Interviewer: The target is a Crp/Fnr-family transcriptional regulator from Sphingobium, or possibly one domain of it.

Its sequence is: MSSLDIPHAAMKDSITTLNLAAHWPLGRPDRDMINALACRTLPPLRTGTDLFAQGDRLTSIFLLLEGWAARYKMLEDGRRQIVSLLLPGDLCDPFCFLLHRADHGVTALTPIKVAEVGRNQFEEIALSHPEVTRAMWINALITASIQREWCVNLGRRTALERFSHLFCELYHRLLTVGLVSGGGFHFPVTQLELADATGLTMVHTNRILQEMRRQRLIELHRRHLVVPDLAALERVCAFDPYYLHPAAQETS

The starting minibinder, 65 residues long, is: MPKRNEYGLTAEEDPADWRRTFLRISAVILAALIQSALNHGELSGEEARAGRRTRRRALRMIAAL

A model of the two together, with the target as the first chain:
């Protein structure tokens, strides 16, 4: 069977197709190719399972189709830093073949569904669908831009600013792939994971979340986060979406 | 436990193989980006001719690696 066969269920655009198309125009053939790749799923991975660990050889690109994951690093003494959140639609290192071994781990924060694209498939697709390759290149640059902003969060923003900025970022990223509804989105991150992402204690994290609720900046109930007034939340942290490279009409 | 050389590679992880893989993937990316630029009219005249020549060279390198 050809690696390019399209399963019946792939006829509507996958969430990764929406993500890649957000910043580079993709025609129907390009979208159909990504949709076909998205059908080649691994068995679901349960919460806490590593998609890969630091030191693993990188031989595949992964498309995160459902659920949430985190990029993390471990210090020698066992302390963990979550360095980024992976959302539905994200790619796990589209150019992994240029690196020898993973410099970080990726762990499931929820049950996750991923599609896998091996090196030979990538080479074939990149040559036959150059617009997909360009979209992946742009995606990698935006991923690096997000990482720089997380450095600013950890190094210079106050705890309240840091959480406000993180929630604004998640709002905009999830909006791009159609996962924001009624000003809210599914937020399955535990307080421990949020603490590891923001470099704060669980107690401090809880206090900031309670304060944000008291100020009506967020509503957070049973793994669902609502931002009642996005502009108000953005003012807290002087959020500037430029680092996400939005399309020119996103503010309208 | 296999011993690792100065590049962090075991005896089974040939540095020349990794370098060939790096070059091949880089050439694939270059060829794709040039073709995308041609598709969008971002290269014209001599730029387009030079881009097409460069893409052909990249494709030959991919085939050789």
């Amino acid at each position: 069977m050809s690696s390019l066969d399209i399963p019946h269920a792939a006829m509507k655009d996958s969430i990764t197709t929406l993500n890649l198309a957000a910043h580079w125009p993709l025609g129907r053939p390009d979208r159909d190719m990504i949709n076909a790749l998205a059908c080649r799923t691994l068995p679901p991975l349960r919460t806490g399972t590593d998609l890969f660990a630091q030191g693993d050889r990188l031989t595949s690109i992964f498309l995160l189709l459902e659920g949430w994951a985190a990029r993390y690093k471990m210090l020698e003494d066992g302390r963990r830093q979550i360095v980024s959140l992976l959302l539905p639609g994200d790619l796990c290192d589209p150019f992994c073949f240029l690196l020898h071994r993973a410099d970080h781990g990726v762990t499931a924060l929820t049950p996750i569904k991923v599609a896998e694209v091996g090196r030979n498939q990538f080479e074939e697709i990149a040559l036959s669908h150059p617009e997909v390759t360009r979209a992946m290149w742009i995606n990698a640059l935006i991923t690096a831009s997000i990482q720089r902003e997380w450095c600013v969060n950890l190094g210079r923003r106050t705890a309240l600013e840091r959480f406000s900025h993180l929630f604004c970022e998640l709002y905009h990223r999830l909006l791009t792939v159609g996962l924001v509804s009624g000003g809210g989105f599914h937020f399955p991150v535990t307080q421990l994971e949020l603490a590891d992402a923001t470099g704060l204690t669980m107690v401090h994290t809880n206090r900031i979340l309670q304060e944000m609720r008291r100020q009506r900046l967020i509503e957070l109930h049973r793994r669902h986060l609502v931002v009642p007034d996005l502009a108000a939340l953005e003012r807290v942290c002087a959020f500037d979406p430029y680092y996400l490279h939005p399309a020119a009409q996103e503010t309208s | 436990m296999p011993k690792r050389n100065e590049y962090g590679l075991t005896a089974e992880e040939d540095p020349a193989d990794w370098r060939r893989t790096f070059l091949r993937i880089s050439a694939v990316i270059l060829a794709a980006l040039i073709q995308s630029a041609l598709n969008h009219g971002e290269l014209s005249g001599e730029e387009a001719r030079a881009g097409r020549r460069t893409r052909r060279r990249a494709l030959r390198m991919i085939a050789a690696l």

Where does it sit on the target?

Designer: Its first helix lies across a hydrophobic patch that includes target F95, F97, L98, F122, L127 and W137. Target R57, R101 and R119 make one end positively charged, while E131 and R134 offer polar contacts at the other. All structures and binding changes here come from a computer model's assessment of each interface, not from measurement.

Interviewer: Does the W18F+R19E+H40N variant of the binder hold on to the target more tightly?

Designer: Seemingly not; its predicted grip stays similar. Binder F18 keeps the tryptophan's contact with target H100 and adds L99, while position 19 has no steady contact either way. Binder N40, like the histidine, rests against target W24 and hydrogen-bonds to E131. The starting design remains the parent, the best design so far, on which each variant is built.

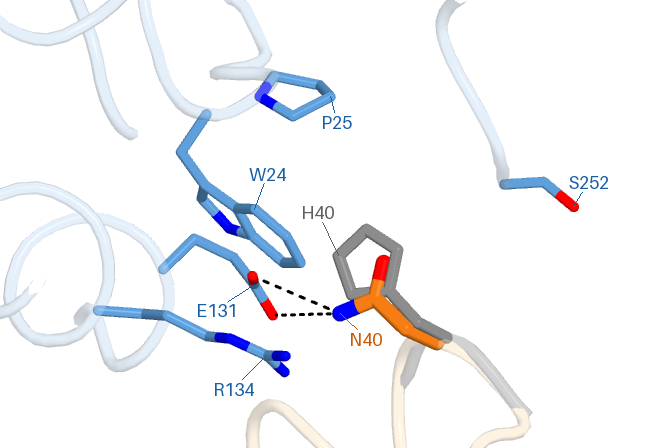
H40N near target W24, E131 and R134, with the old side chain gray, the new one orange and target residues blue. Dashes in these pictures mark polar contacts in a single prediction; only those that persist from model to model count as bonds in the text.

Interviewer: Can you help me understand how L9Y affects recognition of the target?

Designer: Predicted recognition is essentially the same. Leucine and tyrosine both lean on target H100 from this binder loop, so the ring seems to add little. The parent keeps L9.

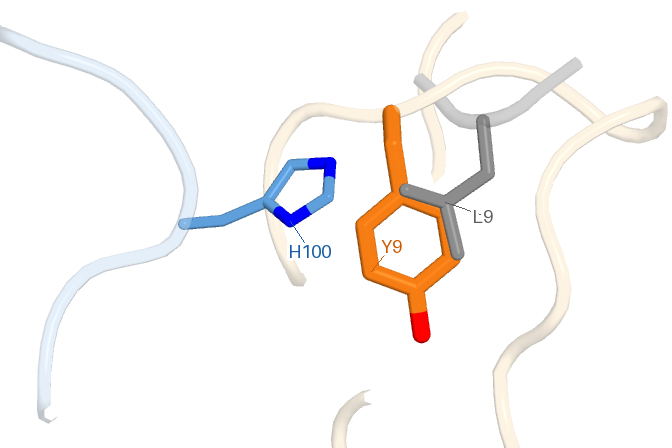
L9Y beside target H100.

Interviewer: How does H40N+L43F+A50L stack up against the parent on binding?

Designer: Roughly level in the prediction. Binder N40 again preserves the contacts with target W24 and E131. Loop position 43 and second-helix position 50 have no lasting contact before or after. Binder S36 gains a contact with target P130, but the parent stays.

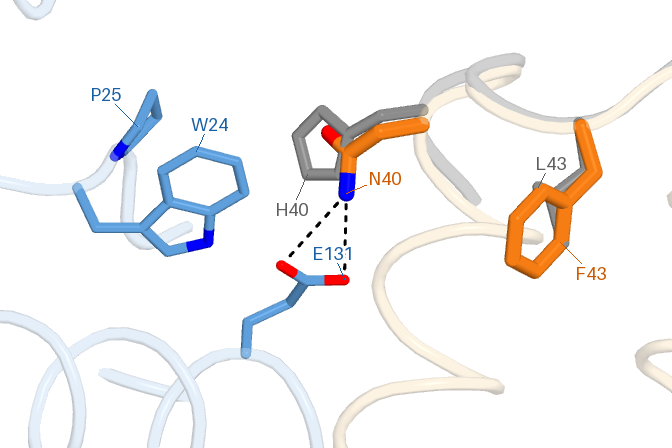
H40N+L43F with target W24, P25 and E131.

Interviewer: Would S26N tighten or loosen the grip?

Designer: Likely neither, by the prediction. Serine and asparagine at this first-helix position both only graze target L98, which may be why the swap matters so little. It isn't kept.

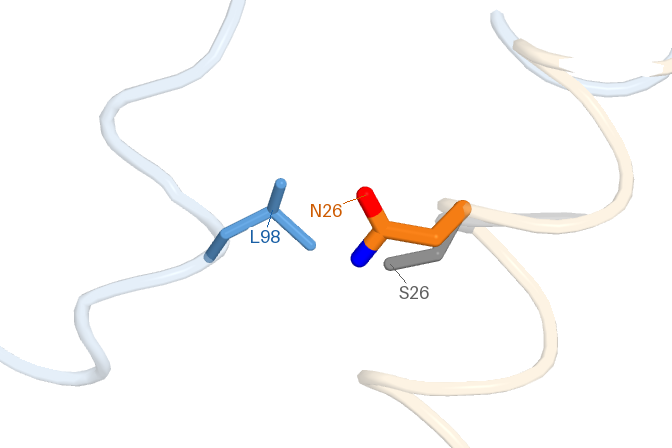
S26N beside target L98.

Interviewer: Does K3N+P15Q+H40N hold on more tightly?

Designer: Seemingly not; its predicted grip loosens, and it is dropped. In the parent, K3 in the opening loop and P15 in the first helix make no steady target contact, while H40 meets target W24 and E131. The variant can't be placed reliably, so there are no new contacts to explain the loss. H40N is tolerated in earlier variants, which casts suspicion on the other mutations or the combination.

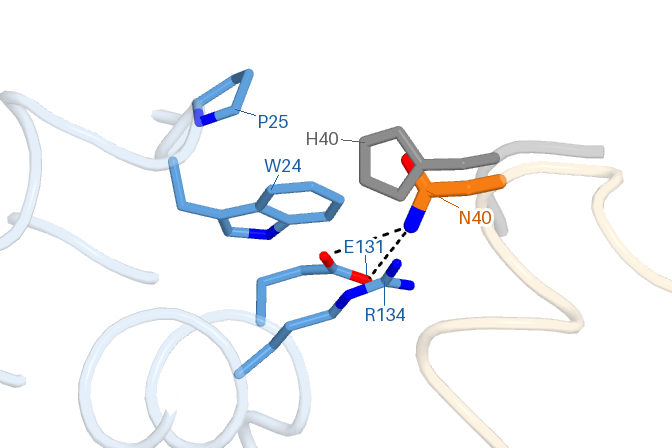
H40N with target W24, P25, E131 and R134.

Interviewer: What does E13L+A31E+L33V+H40F do to recognition?

Designer: Predicted recognition suffers badly, with no dependable pose, so the parent stands. Binder E13 forms salt bridges with target R57 and R101, which leucine cannot do, and phenylalanine cannot replace binder H40's hydrogen bond to target E131. Valine shortens binder L33, which lies against target R134 and W137, and A31E puts a charge near target L127. Any of these could contribute.

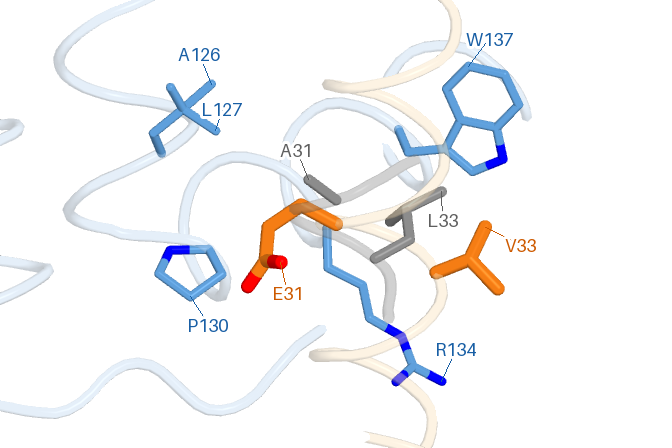
A31E+L33V laid onto the parent's pose, with target L127, P130, R134 and W137.

Interviewer: How does I29F compare with the parent?

Designer: It falls behind on predicted binding and is set aside. Binder I29, in the first helix, nestles against target F95 and W137. The variant's placement is uncertain, but since phenylalanine is also hydrophobic, I suspect its size or shape fits poorly.

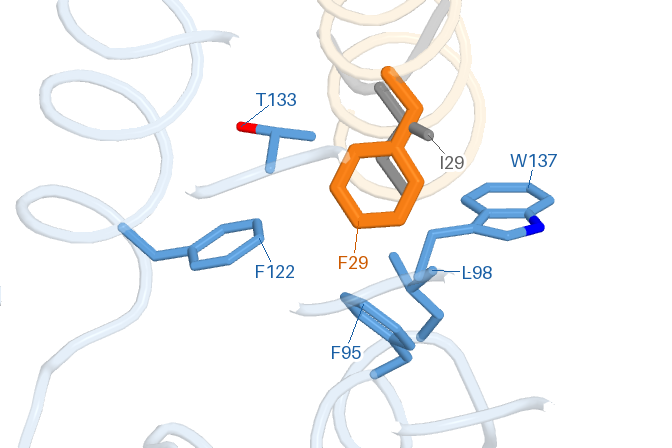
I29F among target F95, L98, F122 and W137.

Interviewer: Would I29K tighten the grip or loosen it?

Designer: Loosen it greatly, the prediction says, again without a trustworthy pose. Lysine would bring a charge against target F95 and W137, and burying an unpaired charge is costly. Together, the two mutations suggest this spot needs both nonpolar character and a suitable shape. The binder keeps I29.

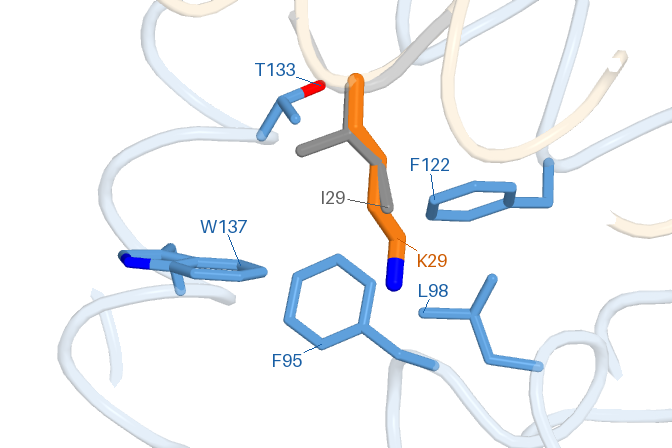
I29K laid onto the parent's pose, among target F95, L98, F122 and W137.

Interviewer: Does K3N+P15Q+H40N+A50L hold the target more tightly?

Designer: Seemingly yes; predicted binding improves, and this becomes the parent. Binder N40 keeps target W24 and E131, while positions 3, 15 and 50 still lack steady contacts. The differences appear elsewhere. Binder E6 gains a salt bridge with target R101, and binder Y7 and D14 engage target R57, by packing and a salt bridge respectively. Binder L9 loses target H100, and binder E13 loses its bridge to target R101.

Only A50L separates this from the lower-ranked K3N+P15Q+H40N, so it helps in this setting, although H40N+L43F+A50L comes out level. It may alter how the binder's helices settle together, but the contacts don't show that.

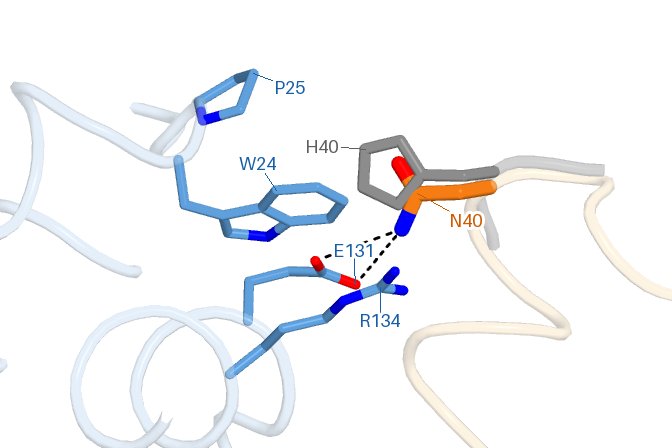
H40N alongside target W24, P25, E131 and R134.

Interviewer: I wonder how Y7D+S36R+A37Q affects recognition.

Designer: It is predicted to suffer severely, with no clear pose, so none of these is kept. Y7D removes the ring lying against target R57. Binder S36 fits against target P130 and R134 and hydrogen-bonds to E131 and R134, so arginine could crowd that spot and repel R134. Binder A37 only brushes that same residue. The blame can't be divided among them.

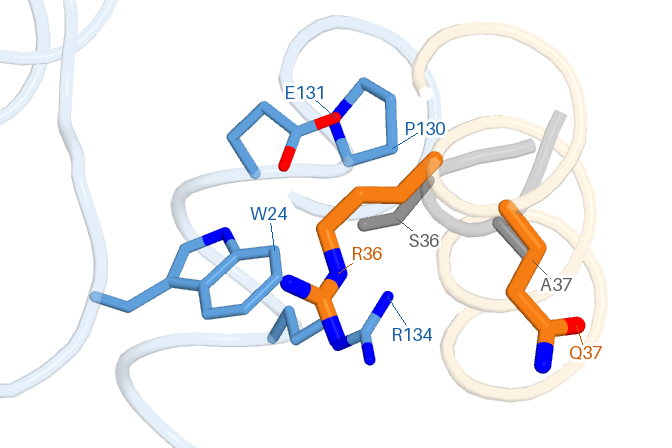
S36R+A37Q laid onto the parent's pose, with target W24, P130, E131 and R134.

Interviewer: Where does L9W+R24K+I25L stand against the parent?

Designer: Far behind on predicted binding, and it is discarded. The parent's L9 hardly reaches target R57, its R24 forms a salt bridge with target E123, and its I25 contacts target F97, L98, R119, F122 and E123. Lysine keeps the charge and leucine the hydrophobicity, so geometry may matter here, or the bulky tryptophan may disturb the loop. With no reliable pose, that is conjecture.

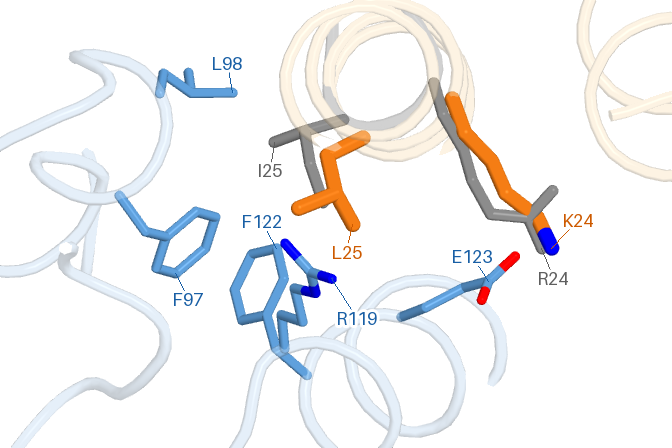
R24K+I25L with target F97, L98, R119, F122 and E123.

Interviewer: Would E6K+I25F+L33F+E42Q tighten or loosen the hold?

Designer: Loosen it sharply in the prediction, leaving no convincing pose and the parent unchanged. E6K reverses a charge paired with target R101, and E42Q neutralises one paired with target R134. The phenylalanines add bulk at binder I25, in the hydrophobic patch, and binder L33, against target R134. Lost salt bridges and crowding are both plausible causes.

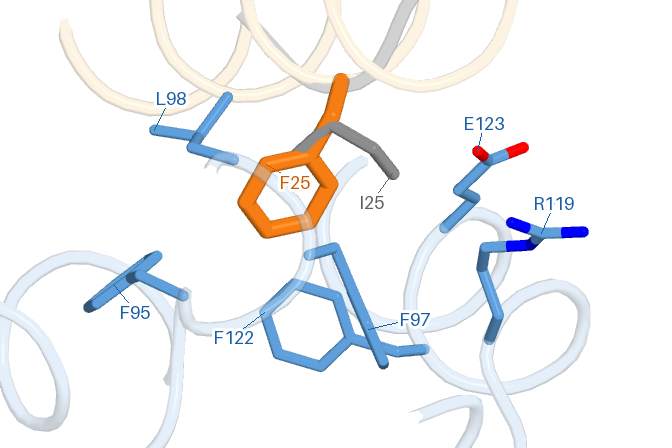
I25F among target F95, F97, L98, F122 and E123.

Interviewer: Does the E6P variant take a firmer hold?

Designer: Seemingly yes; its modelled grip tightens, making it the new parent. Binder position 6 gives up the salt bridge with target R101, and the proline settles against target R57 and T59. Binder R4 gains contact with target G55 and a backbone hydrogen bond to R101, and binder Y7 reaches target T59. Binder T21 and I25 stop packing against target R119. Proline restricts the backbone, so it may favor a loop shape whose contacts outweigh the lost bridge.

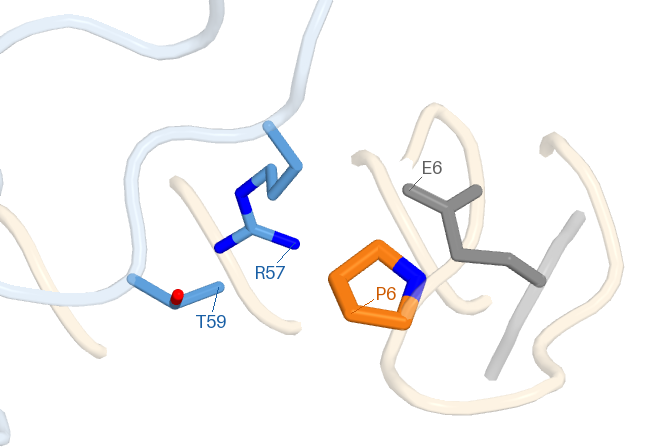
E6P beside target R57 and T59, with the old binder laid onto the new pose.

Interviewer: What effect does F22W have on recognition?

Designer: It looks essentially unchanged in the prediction. Either ring rests on target L98 from the first helix, so the larger one finds no new partner, and binder I62 loses its contact with target L127. The parent keeps F22.

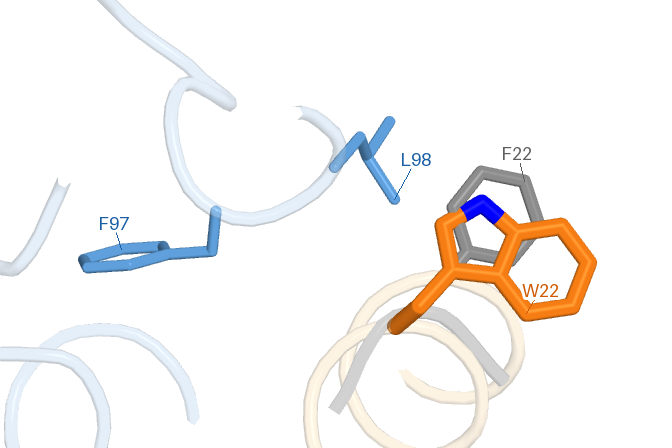
F22W beside target F97 and L98.

Interviewer: How does Y7L+A16E+W18F stack up against the parent?

Designer: Ahead on predicted binding, and all three mutations are kept. Binder L7 retains target T59 but gives up the tyrosine's contacts with R57 and R119. Binder F18 trades a hydrogen bond to target L98's backbone for packing against that residue, and still touches L99 and H100. Position 16 has no steady contact either way.

At the binder's tip, M1 now lies against target T49 and forms a backbone-to-backbone hydrogen bond with L51. Binder P2 meets target D50, while binder P6 loses target T59. The loop's new seating may explain the gain, but no single mutation can be credited.

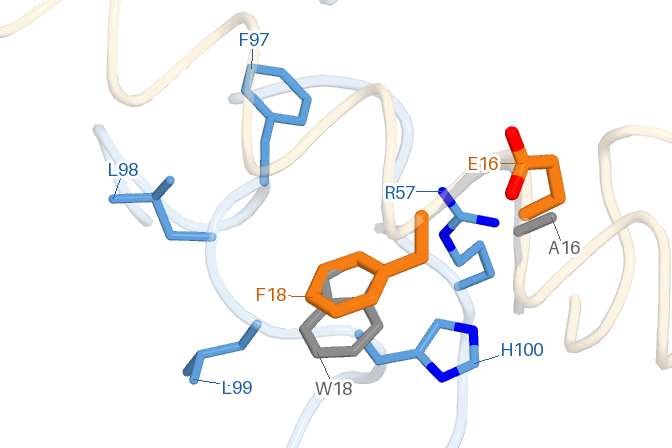
A16E+W18F with target R57, L98, L99 and H100.

Interviewer: Which design comes out best overall?

Designer: That variant, which carries K3N+E6P+Y7L+P15Q+A16E+W18F+H40N+A50L. Its predicted binding is far better than the starting design's, and its interface is modelled with confidence.

Its sequence is: MPNRNPLGLTAEEDQEDFRRTFLRISAVILAALIQSALNNGELSGEEARLGRRTRRRALRMIAAL

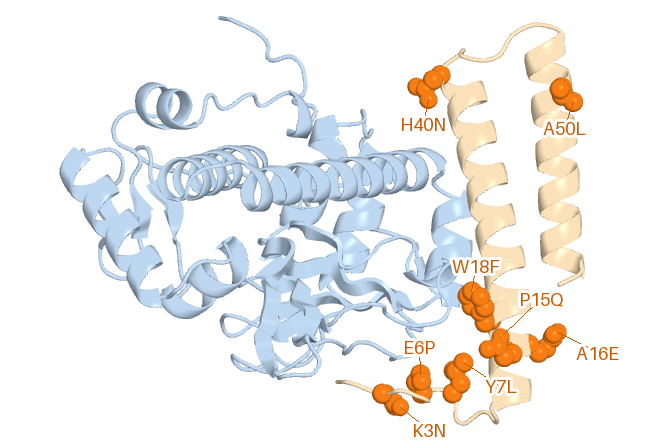
The whole final complex, with the target pale blue, the binder pale orange and side chains that differ from the start as orange spheres.

Interviewer: So what does this target want from a binder?

Designer: The predictions favor a helix with a well-fitted aliphatic face: I25 against target F97, L98 and F122, I29 against target F95 and W137, and V28, A32 and L33 alongside. Binder positions 18 and 22 suit aromatic rings over target L98 to H100, with either phenylalanine or tryptophan tolerated.

Around that core they favor complementary polar groups. Acidic binder D14 and D17 face the cluster of target R57, R101 and R119, binder R24 pairs with target E123, and binder E42 with target R134. Binder S36, N39 and either asparagine or histidine at 40 hydrogen-bond to target E131. They also favor proline at binder position 6, in an opening loop that lies along target T49 to T59.

The clearest things the predictions disfavor are lysine or a bulky ring at binder position 29. Reshaping positions 25 and 33, enlarging 36 and removing the acids at 13 and 42 also look risky, though those changes appear only in combination with others.